Researcher: A methionine at the very tip of the target's chain lies in the binding site, beside a run of strands. The target is the phosphocarrier protein HPr from Hungatella, or possibly one domain of it.

Target sequence: MQMARTRLLEDLHARPAIRFSKICSGFQSEVKIITENGSVLDGKNFIELLGKYAKKGQEIIVISEGKDEREALQAAMAFLKGE

The starting design, a 67-residue minibinder: QNFRRFFRGSKERIAEALASILRRRARARSGEELRRVEREGLATLLSLAETPEEAEKLRQQFRALVQ

The two are predicted to dock like this:
């Protein structure tokens, strides 16, 4: 299990949510997003992300768990940080 | 109730504990309250660890998260 915290640069909604879910879906590991309001979201499920999206300026925690968890976290964080 | 025997269960409980910590951090109104949230949150996370090695890893990861 790997984890990291970041503050969102933009709403994780619409196009960003779809792109994020596609990145996460490229890994075997589970990827979860924890929002400031206490929701735990599946990073591979863009429908869930659209429904309970995290907003610009909120802190989130990203958790990865599985065979490629380090790579999954690194890719997820790079996307969220605009890299 | 021995949730330590359910590996998937303990990882989900860790995620839920982190969710509670993040919610409480967002509500903290002082530095003292923030430190209390973090201290209590760490204690909860460590209680979910199944081995001393997992506990040490969680401690290091949590300290990095709250910096």
């Amino acid at each position: 299990m790997q984890m990291a915290r970041t503050r969102l640069l933009e709403d994780l909604h619409a196009r960003p949510a779809i792109r994020f879910s596609k990145i996460c879906s490229g890994f075997q590991s589970e990827v979860k997003i924890i929002t400031e309001n206490g929701s735990v979201l599946d990073g591979k499920n863009f429908i869930e992300l659209l429904g309970k999206y995290a907003k610009k300026g909120q802190e989130i925690i990203v958790i990865s768990e599985g065979k490629d968890e380090r790579e999954a976290l690194q890719a997820a964080m790079a996307f969220l940080k605009g890299e | 109730q021995n949730f330590r025997r359910f590996f998937r269960g303990s990882k989900e409980r860790i995620a839920e504990a982190l969710a509670s910590i993040l919610r409480r951090r967002a509500r903290a109104r002082s530095g003292e309250e923030l430190r209390r949230v973090e201290r209590e949150g760490l204690a909860t996370l460590l209680s979910l660890a199944e081995t001393p090695e997992e506990a040490e890893k969680l401690r290091q990861q949590f300290r990095a998260l709250v910096q």

How do they meet?

Modeller: All the structures and binding effects here come from calculation, not experiment. The binder's first helix crosses the strands, with its L18 and L22 against a hydrophobic patch around target I34 and I61, and its K11 paired with target E65. Its third helix lies by target M1 through R5.

Researcher: Start with L65->F in the binder's third helix. The leucine rests against target M3, A4, R5 and I61, and hydrogen-bonds to R5 through its backbone.

Modeller: Predicted affinity falls sharply, and the variant has no reliable placement on the target. A rigid ring may not fit where the leucine does.

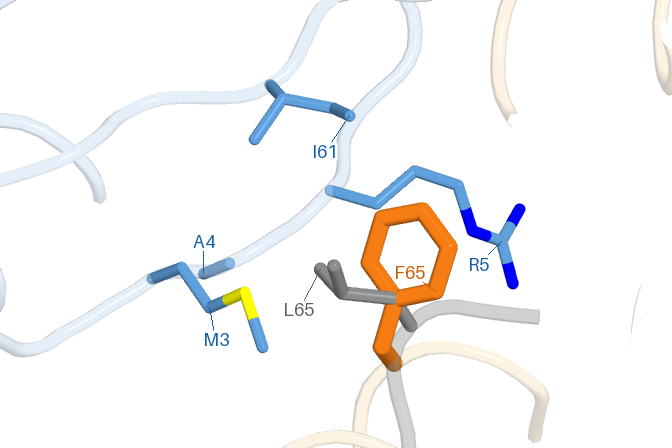
The L65->F change near target M3, A4, R5 and I61, with the old side chain gray, the new one orange and target residues blue. Throughout, dashed lines are the polar contacts of just the one model drawn; only those that persist from model to model count as bonds in the text.

Researcher: What about L65->W, replacing the same leucine?

Modeller: That is computed to be highly unfavorable, again without a dependable binding arrangement. Tryptophan is bulkier still, so crowding is plausible.

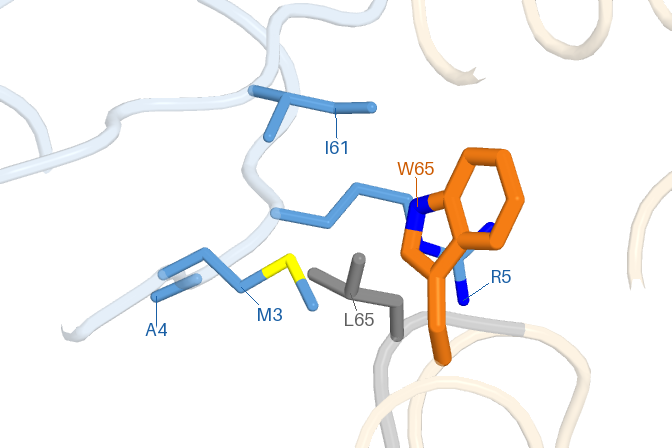
The L65->W change beside target M3, A4, R5 and I61.

Researcher: The binder's own R5, in the loop before its first helix, has no lasting hold on the target. What does R5->G do?

Modeller: The modelled interaction gets stronger, and this variant becomes the current lead. The glycine backbone hydrogen-bonds to target E30 and K32. Binder F7 gains target M1 and binder E12 forms a salt bridge with K32, though binder L18 leaves target I34. Glycine's flexibility and lack of a side chain probably let the loop settle close to the strand.

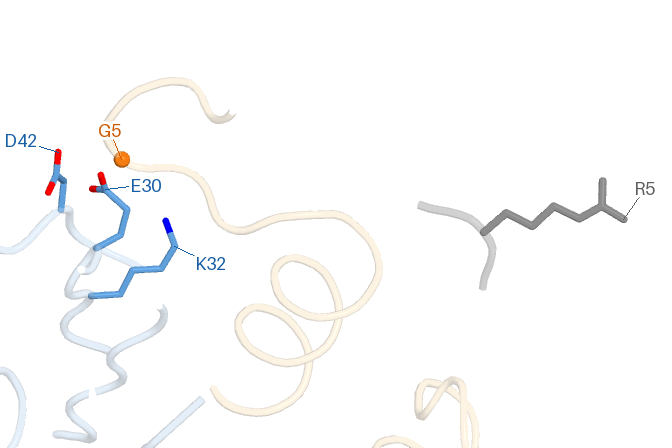
The R5->G change near target E30, K32 and D42, with the old binder laid onto the new pose.

Researcher: On that lead, what about L65->I, where the leucine meets target M3 through R5 and I61?

Modeller: It is predicted to be tolerated, with no real gain, so leucine stays. Isoleucine keeps target M3, R5 and I61, along with the backbone bond. A branched aliphatic group of the same size apparently does the same job.

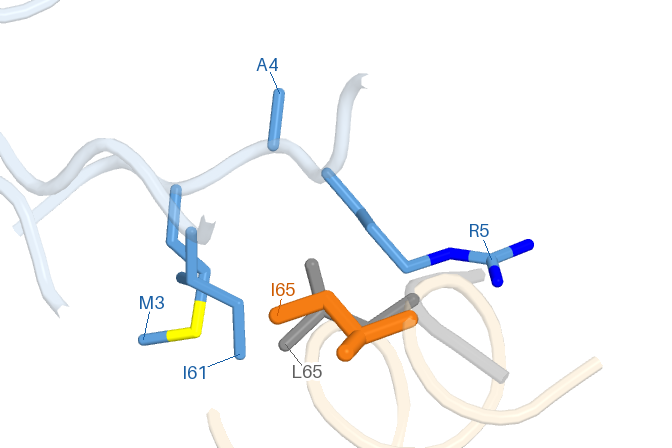
The L65->I change with target M3, A4, R5 and I61.

Researcher: Binder A19, in the first helix, sits against target G38. How does A19->N fare?

Modeller: The change is predicted to be severely damaging, leaving the binder's position uncertain. Alanine allows a close approach to the target's glycine, and a larger, polar amide may lack both room and hydrogen-bond partners there.

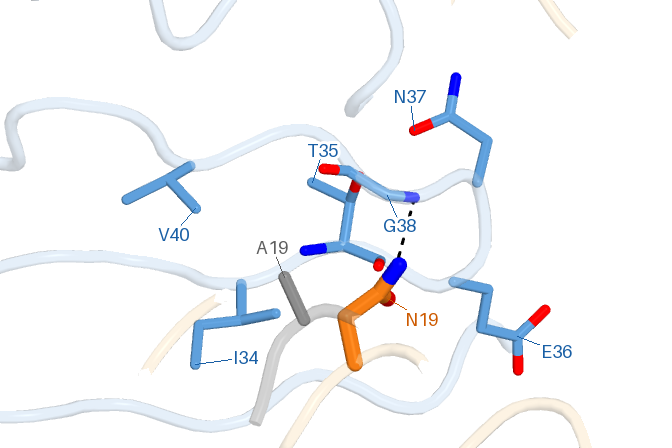
The A19->N change near target I34 through G38 and V40.

Researcher: Loop residue F7 of the binder lies against target M1, E30, K32, I63 and E65. What happens with F7->A?

Modeller: The modelled interaction gets much weaker. Alanine keeps none of those contacts, and binder G5 loses its bonds to target E30 and K32. The ring likely anchors the loop by covering nonpolar surface, including the carbon stems of charged side chains.

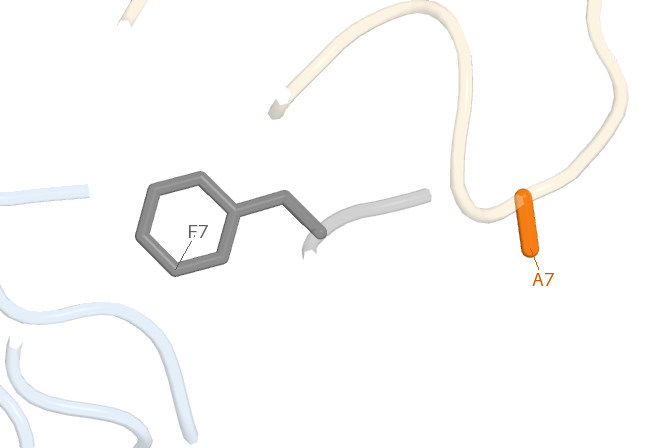
The F7->A change, with the old binder laid onto the new pose.

Researcher: And L65->A, for the binder leucine next to target M3 and I61?

Modeller: There is a large fall in predicted affinity. Alanine retains target M3, A4 and the backbone bond to R5, but no longer reaches I61 or nestles against R5. The backbone bond seems insufficient without a side chain to fill the space.

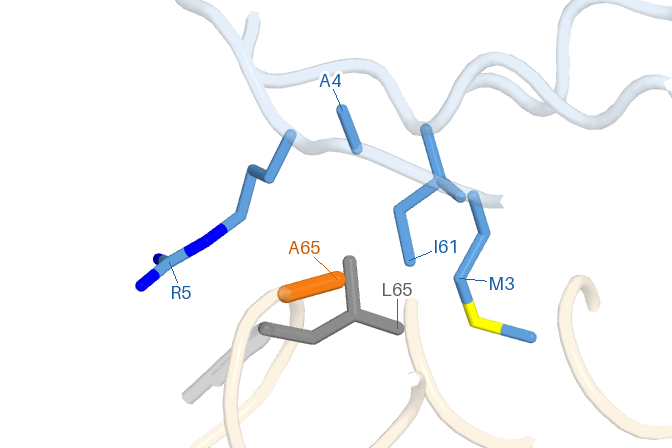
The L65->A change alongside target M3, A4, R5 and I61.

Researcher: How about L65->Y at that same spot?

Modeller: Tyrosine is computed to be very unfavorable, and no trustworthy complex emerges. With phenylalanine and tryptophan behaving alike, aromatic shape looks poorly suited to this position.

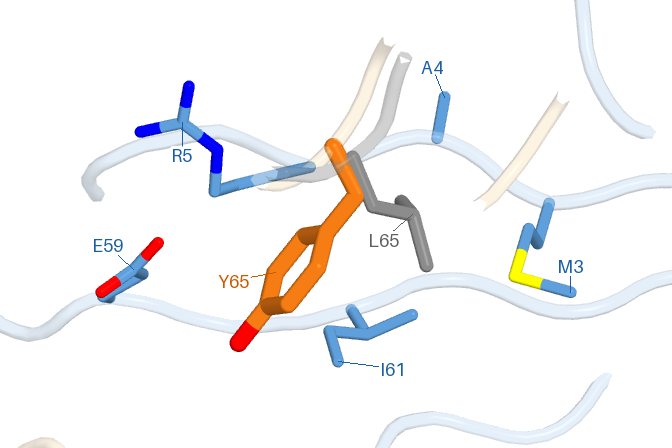
The L65->Y change near target M3, A4, R5, E59 and I61.

Researcher: Binder A15, in the first helix, only grazes target K32, I34, V40 and I63. What comes of A15->F?

Modeller: The modelled interaction gets weaker, so alanine stays. The ring does make fuller contact with those residues, but binder G5 loses its backbone bonds and binder F7 loses target E30. Filling this gap may push the neighboring loop away, costing more than it gains.

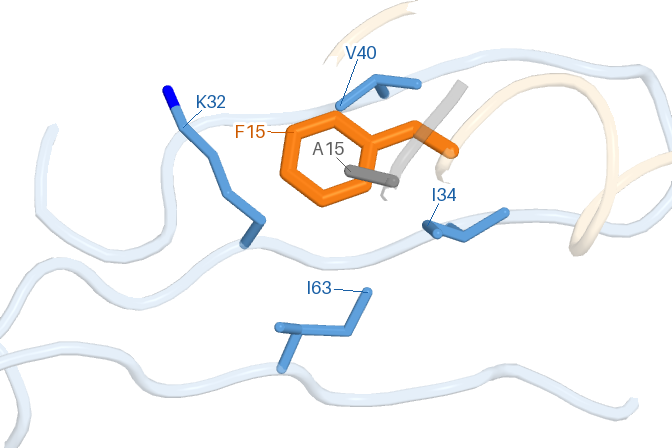
The A15->F change among target K32, I34, V40 and I63.

Researcher: R8 in the binder's loop makes no persistent contact with the target. What about R8->N?

Modeller: Predicted affinity falls steeply. Asparagine finds no partner either, and the G5 bonds and F7's contact with target E30 disappear. Direct contacts at position 8 don't explain this; arginine may support the loop's shape or offer a general attraction to this acidic surface.

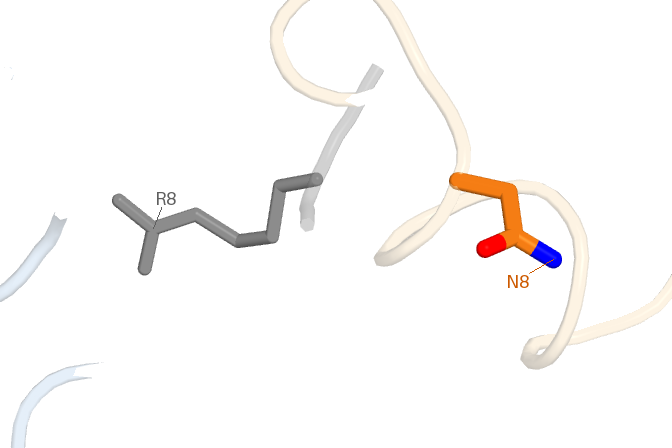
The R8->N change, with the old binder superimposed on the new pose.

Researcher: What does L65->K do in place of the binder leucine that meets target M3, R5 and I61?

Modeller: It is predicted to be heavily damaging. Lysine has no stable contact with the target, and the backbone bond from binder Q67 to target R5 goes too. A positive charge probably sits badly on nonpolar surface beside an arginine.

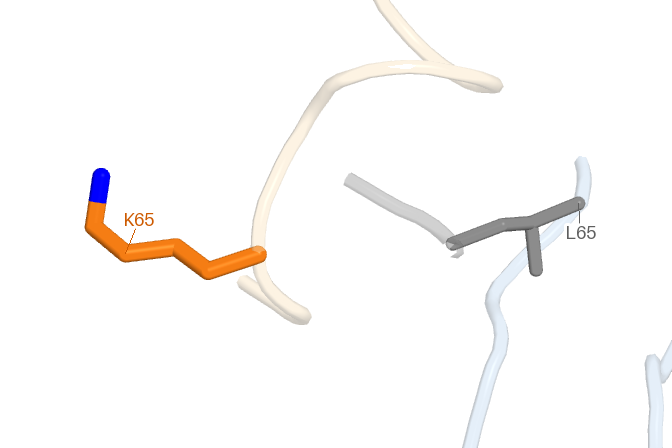
The L65->K change, with the old binder overlaid on the new pose.

Researcher: Binder E16, in the first helix, has no regular partner on the target. How does E16->Q turn out?

Modeller: Predicted affinity rises, and the current lead now carries both R5->G and E16->Q. Glutamine just brushes target V40, while binder R4 gains a salt bridge with target D42 and binder A19 meets target I34. Removing a negative charge near an acidic surface may matter more than the glutamine's own light contact.

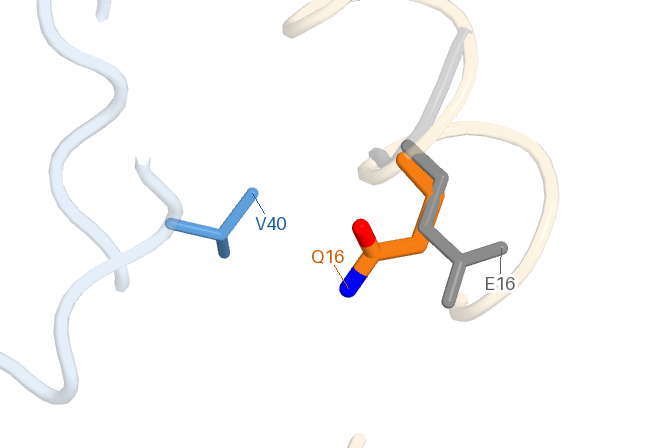
The E16->Q change next to target V40.

Researcher: I14, in the same binder helix, is in faint contact with target M1. What about I14->Y?

Modeller: The modelled interaction becomes far weaker. Tyrosine doesn't engage the target, and the loop loses both the R4 salt bridge and the G5 bonds. The larger ring may disturb how the binder holds that loop, though the contacts leave the cause open.

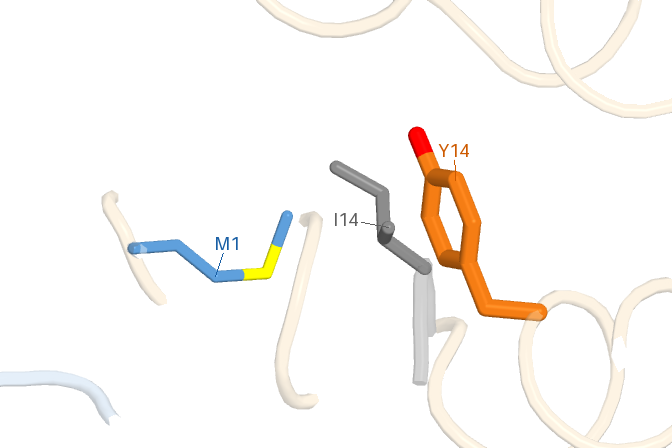
The I14->Y change near target M1.

Researcher: Farther along the helix, binder L22 lies on target I34, T35, E36, I60 and I61. What is the effect of L22->A?

Modeller: Predicted affinity is about level, and the current lead stands. Alanine only skims most of that patch, and binder K57 trades a bond to target M1's backbone for a salt bridge with target E69. Leucine's bulk seems dispensable here, unless that trade compensates.

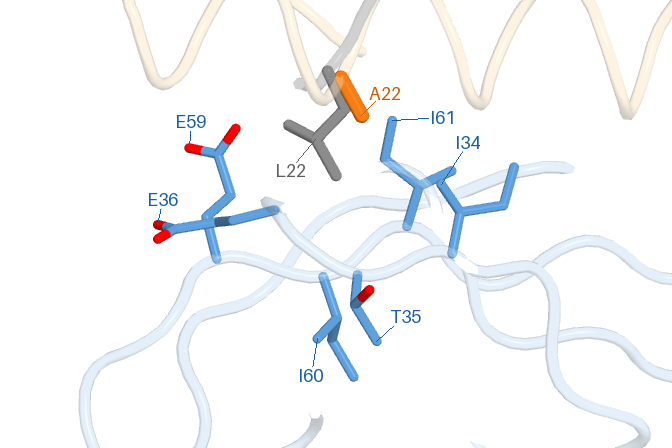
The L22->A change with target I34, T35, E36, E59, I60 and I61.

Researcher: And L22->H, replacing the leucine on that same patch?

Modeller: Histidine is computed to be favorable and joins the two earlier changes in the current lead. It sits against target I34, T35, E36, E59 and I61, and hydrogen-bonds to E59's backbone. Since alanine does about as well as leucine, the gain probably comes from that polar bond more than from bulk.

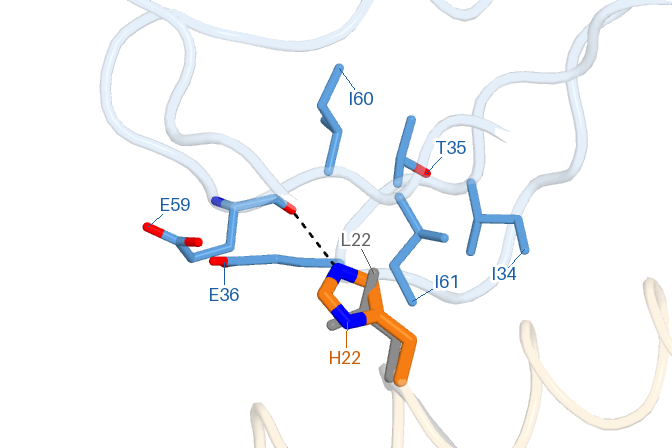
The L22->H change amid target I34, T35, E36, E59, I60 and I61.

Researcher: Binder R4 forms the salt bridge with target D42. What happens with R4->K?

Modeller: The change is predicted to be neutral, and arginine is kept. Lysine doesn't maintain the bridge, which suggests that this particular pairing adds little. The positive charge remains, so its value is untested.

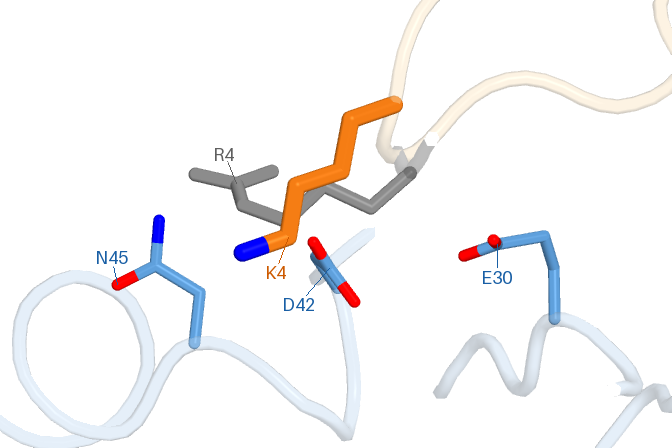
The R4->K change near target E30, D42 and N45.

Researcher: Binder Q16 lightly touches target V40. How does Q16->T compare?

Modeller: The modelled interaction is essentially unchanged, so glutamine stays. Threonine makes no consistent contact, which fits the idea that what matters at this position is shedding the glutamate's charge.

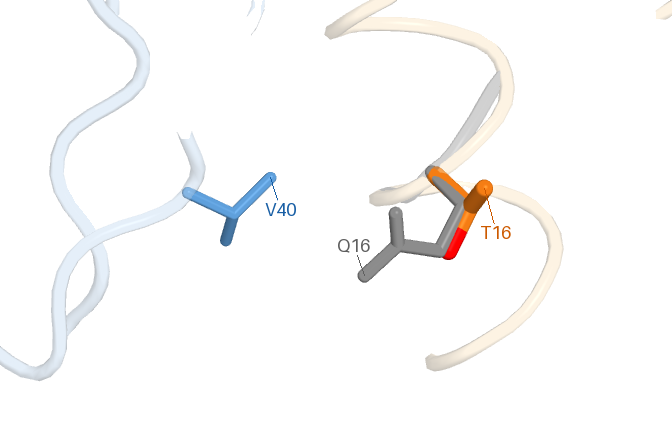
The Q16->T change beside target V40.

Researcher: Binder G5 bonds through its backbone to target E30 and K32. What does G5->Y do?

Modeller: That is computed to be unfavorable, and glycine remains. Tyrosine sits only loosely against target E30, K32 and D42, without the backbone bonds. Like the original arginine, it probably keeps the loop from drawing close.

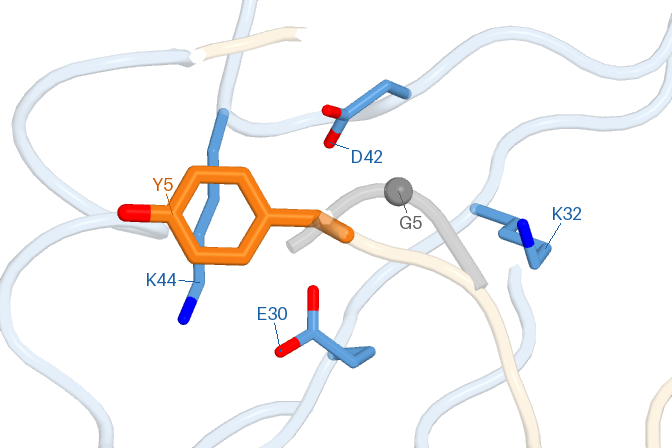
The G5->Y change near target E30, K32, D42 and K44.

Researcher: F3, near the start of the binder, has no settled contact with the target. What about F3->Y?

Modeller: It is predicted to be tolerated, without displacing the current lead. Tyrosine makes glancing contact with target E30, and its added hydroxyl seems to matter little at this fringe of the interface.

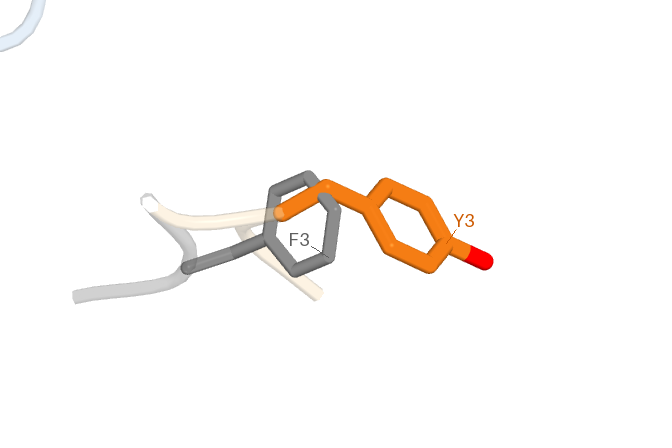
A close-up of the F3->Y change in the binder.

Researcher: Which design comes out best overall?

Modeller: The one carrying R5->G, E16->Q and L22->H. Its predicted binding is much stronger than the starting design's, and its interface is modelled with confidence.

Final sequence: QNFRGFFRGSKERIAQALASIHRRRARARSGEELRRVEREGLATLLSLAETPEEAEKLRQQFRALVQ

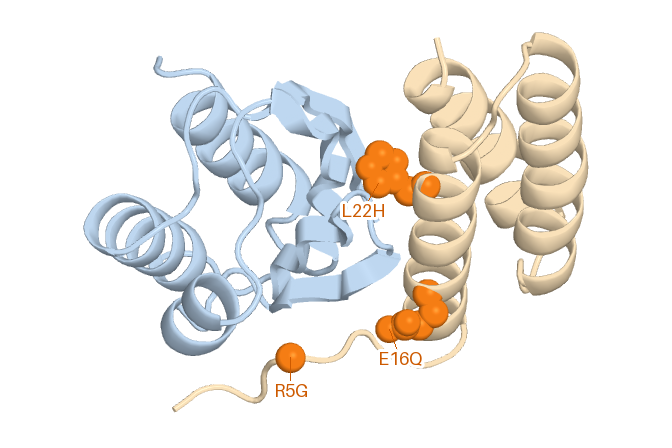
The whole final complex, with the target pale blue, the binder pale orange and the side chains that differ from the start as orange spheres.

Researcher: So what does this target want from a binder?

Modeller: The predictions favor a nonpolar anchor at each side of the site. Binder position 65 needs a medium-sized branched side chain, leucine or isoleucine, against target M3, R5 and I61. Binder position 7 does well with phenylalanine over target M1, K32 and I63. Near it, glycine at 5 lets the binder's backbone bond to target E30 and K32.

Along the binder's first helix, the predictions favor alanine at 15 and 19, an uncharged polar residue at 16, and histidine at 22 to reach the backbone of target E59. The salt bridges from binder K11 to target E65 and binder E12 to target K32 are present, but neither is tested on its own.

They argue against aromatics, alanine or lysine at binder position 65, trimming F7 to alanine, and enlarging positions 5, 15 or 19. They also favor keeping binder R8 and I14, which have little direct contact with the target but may help hold the loop against it.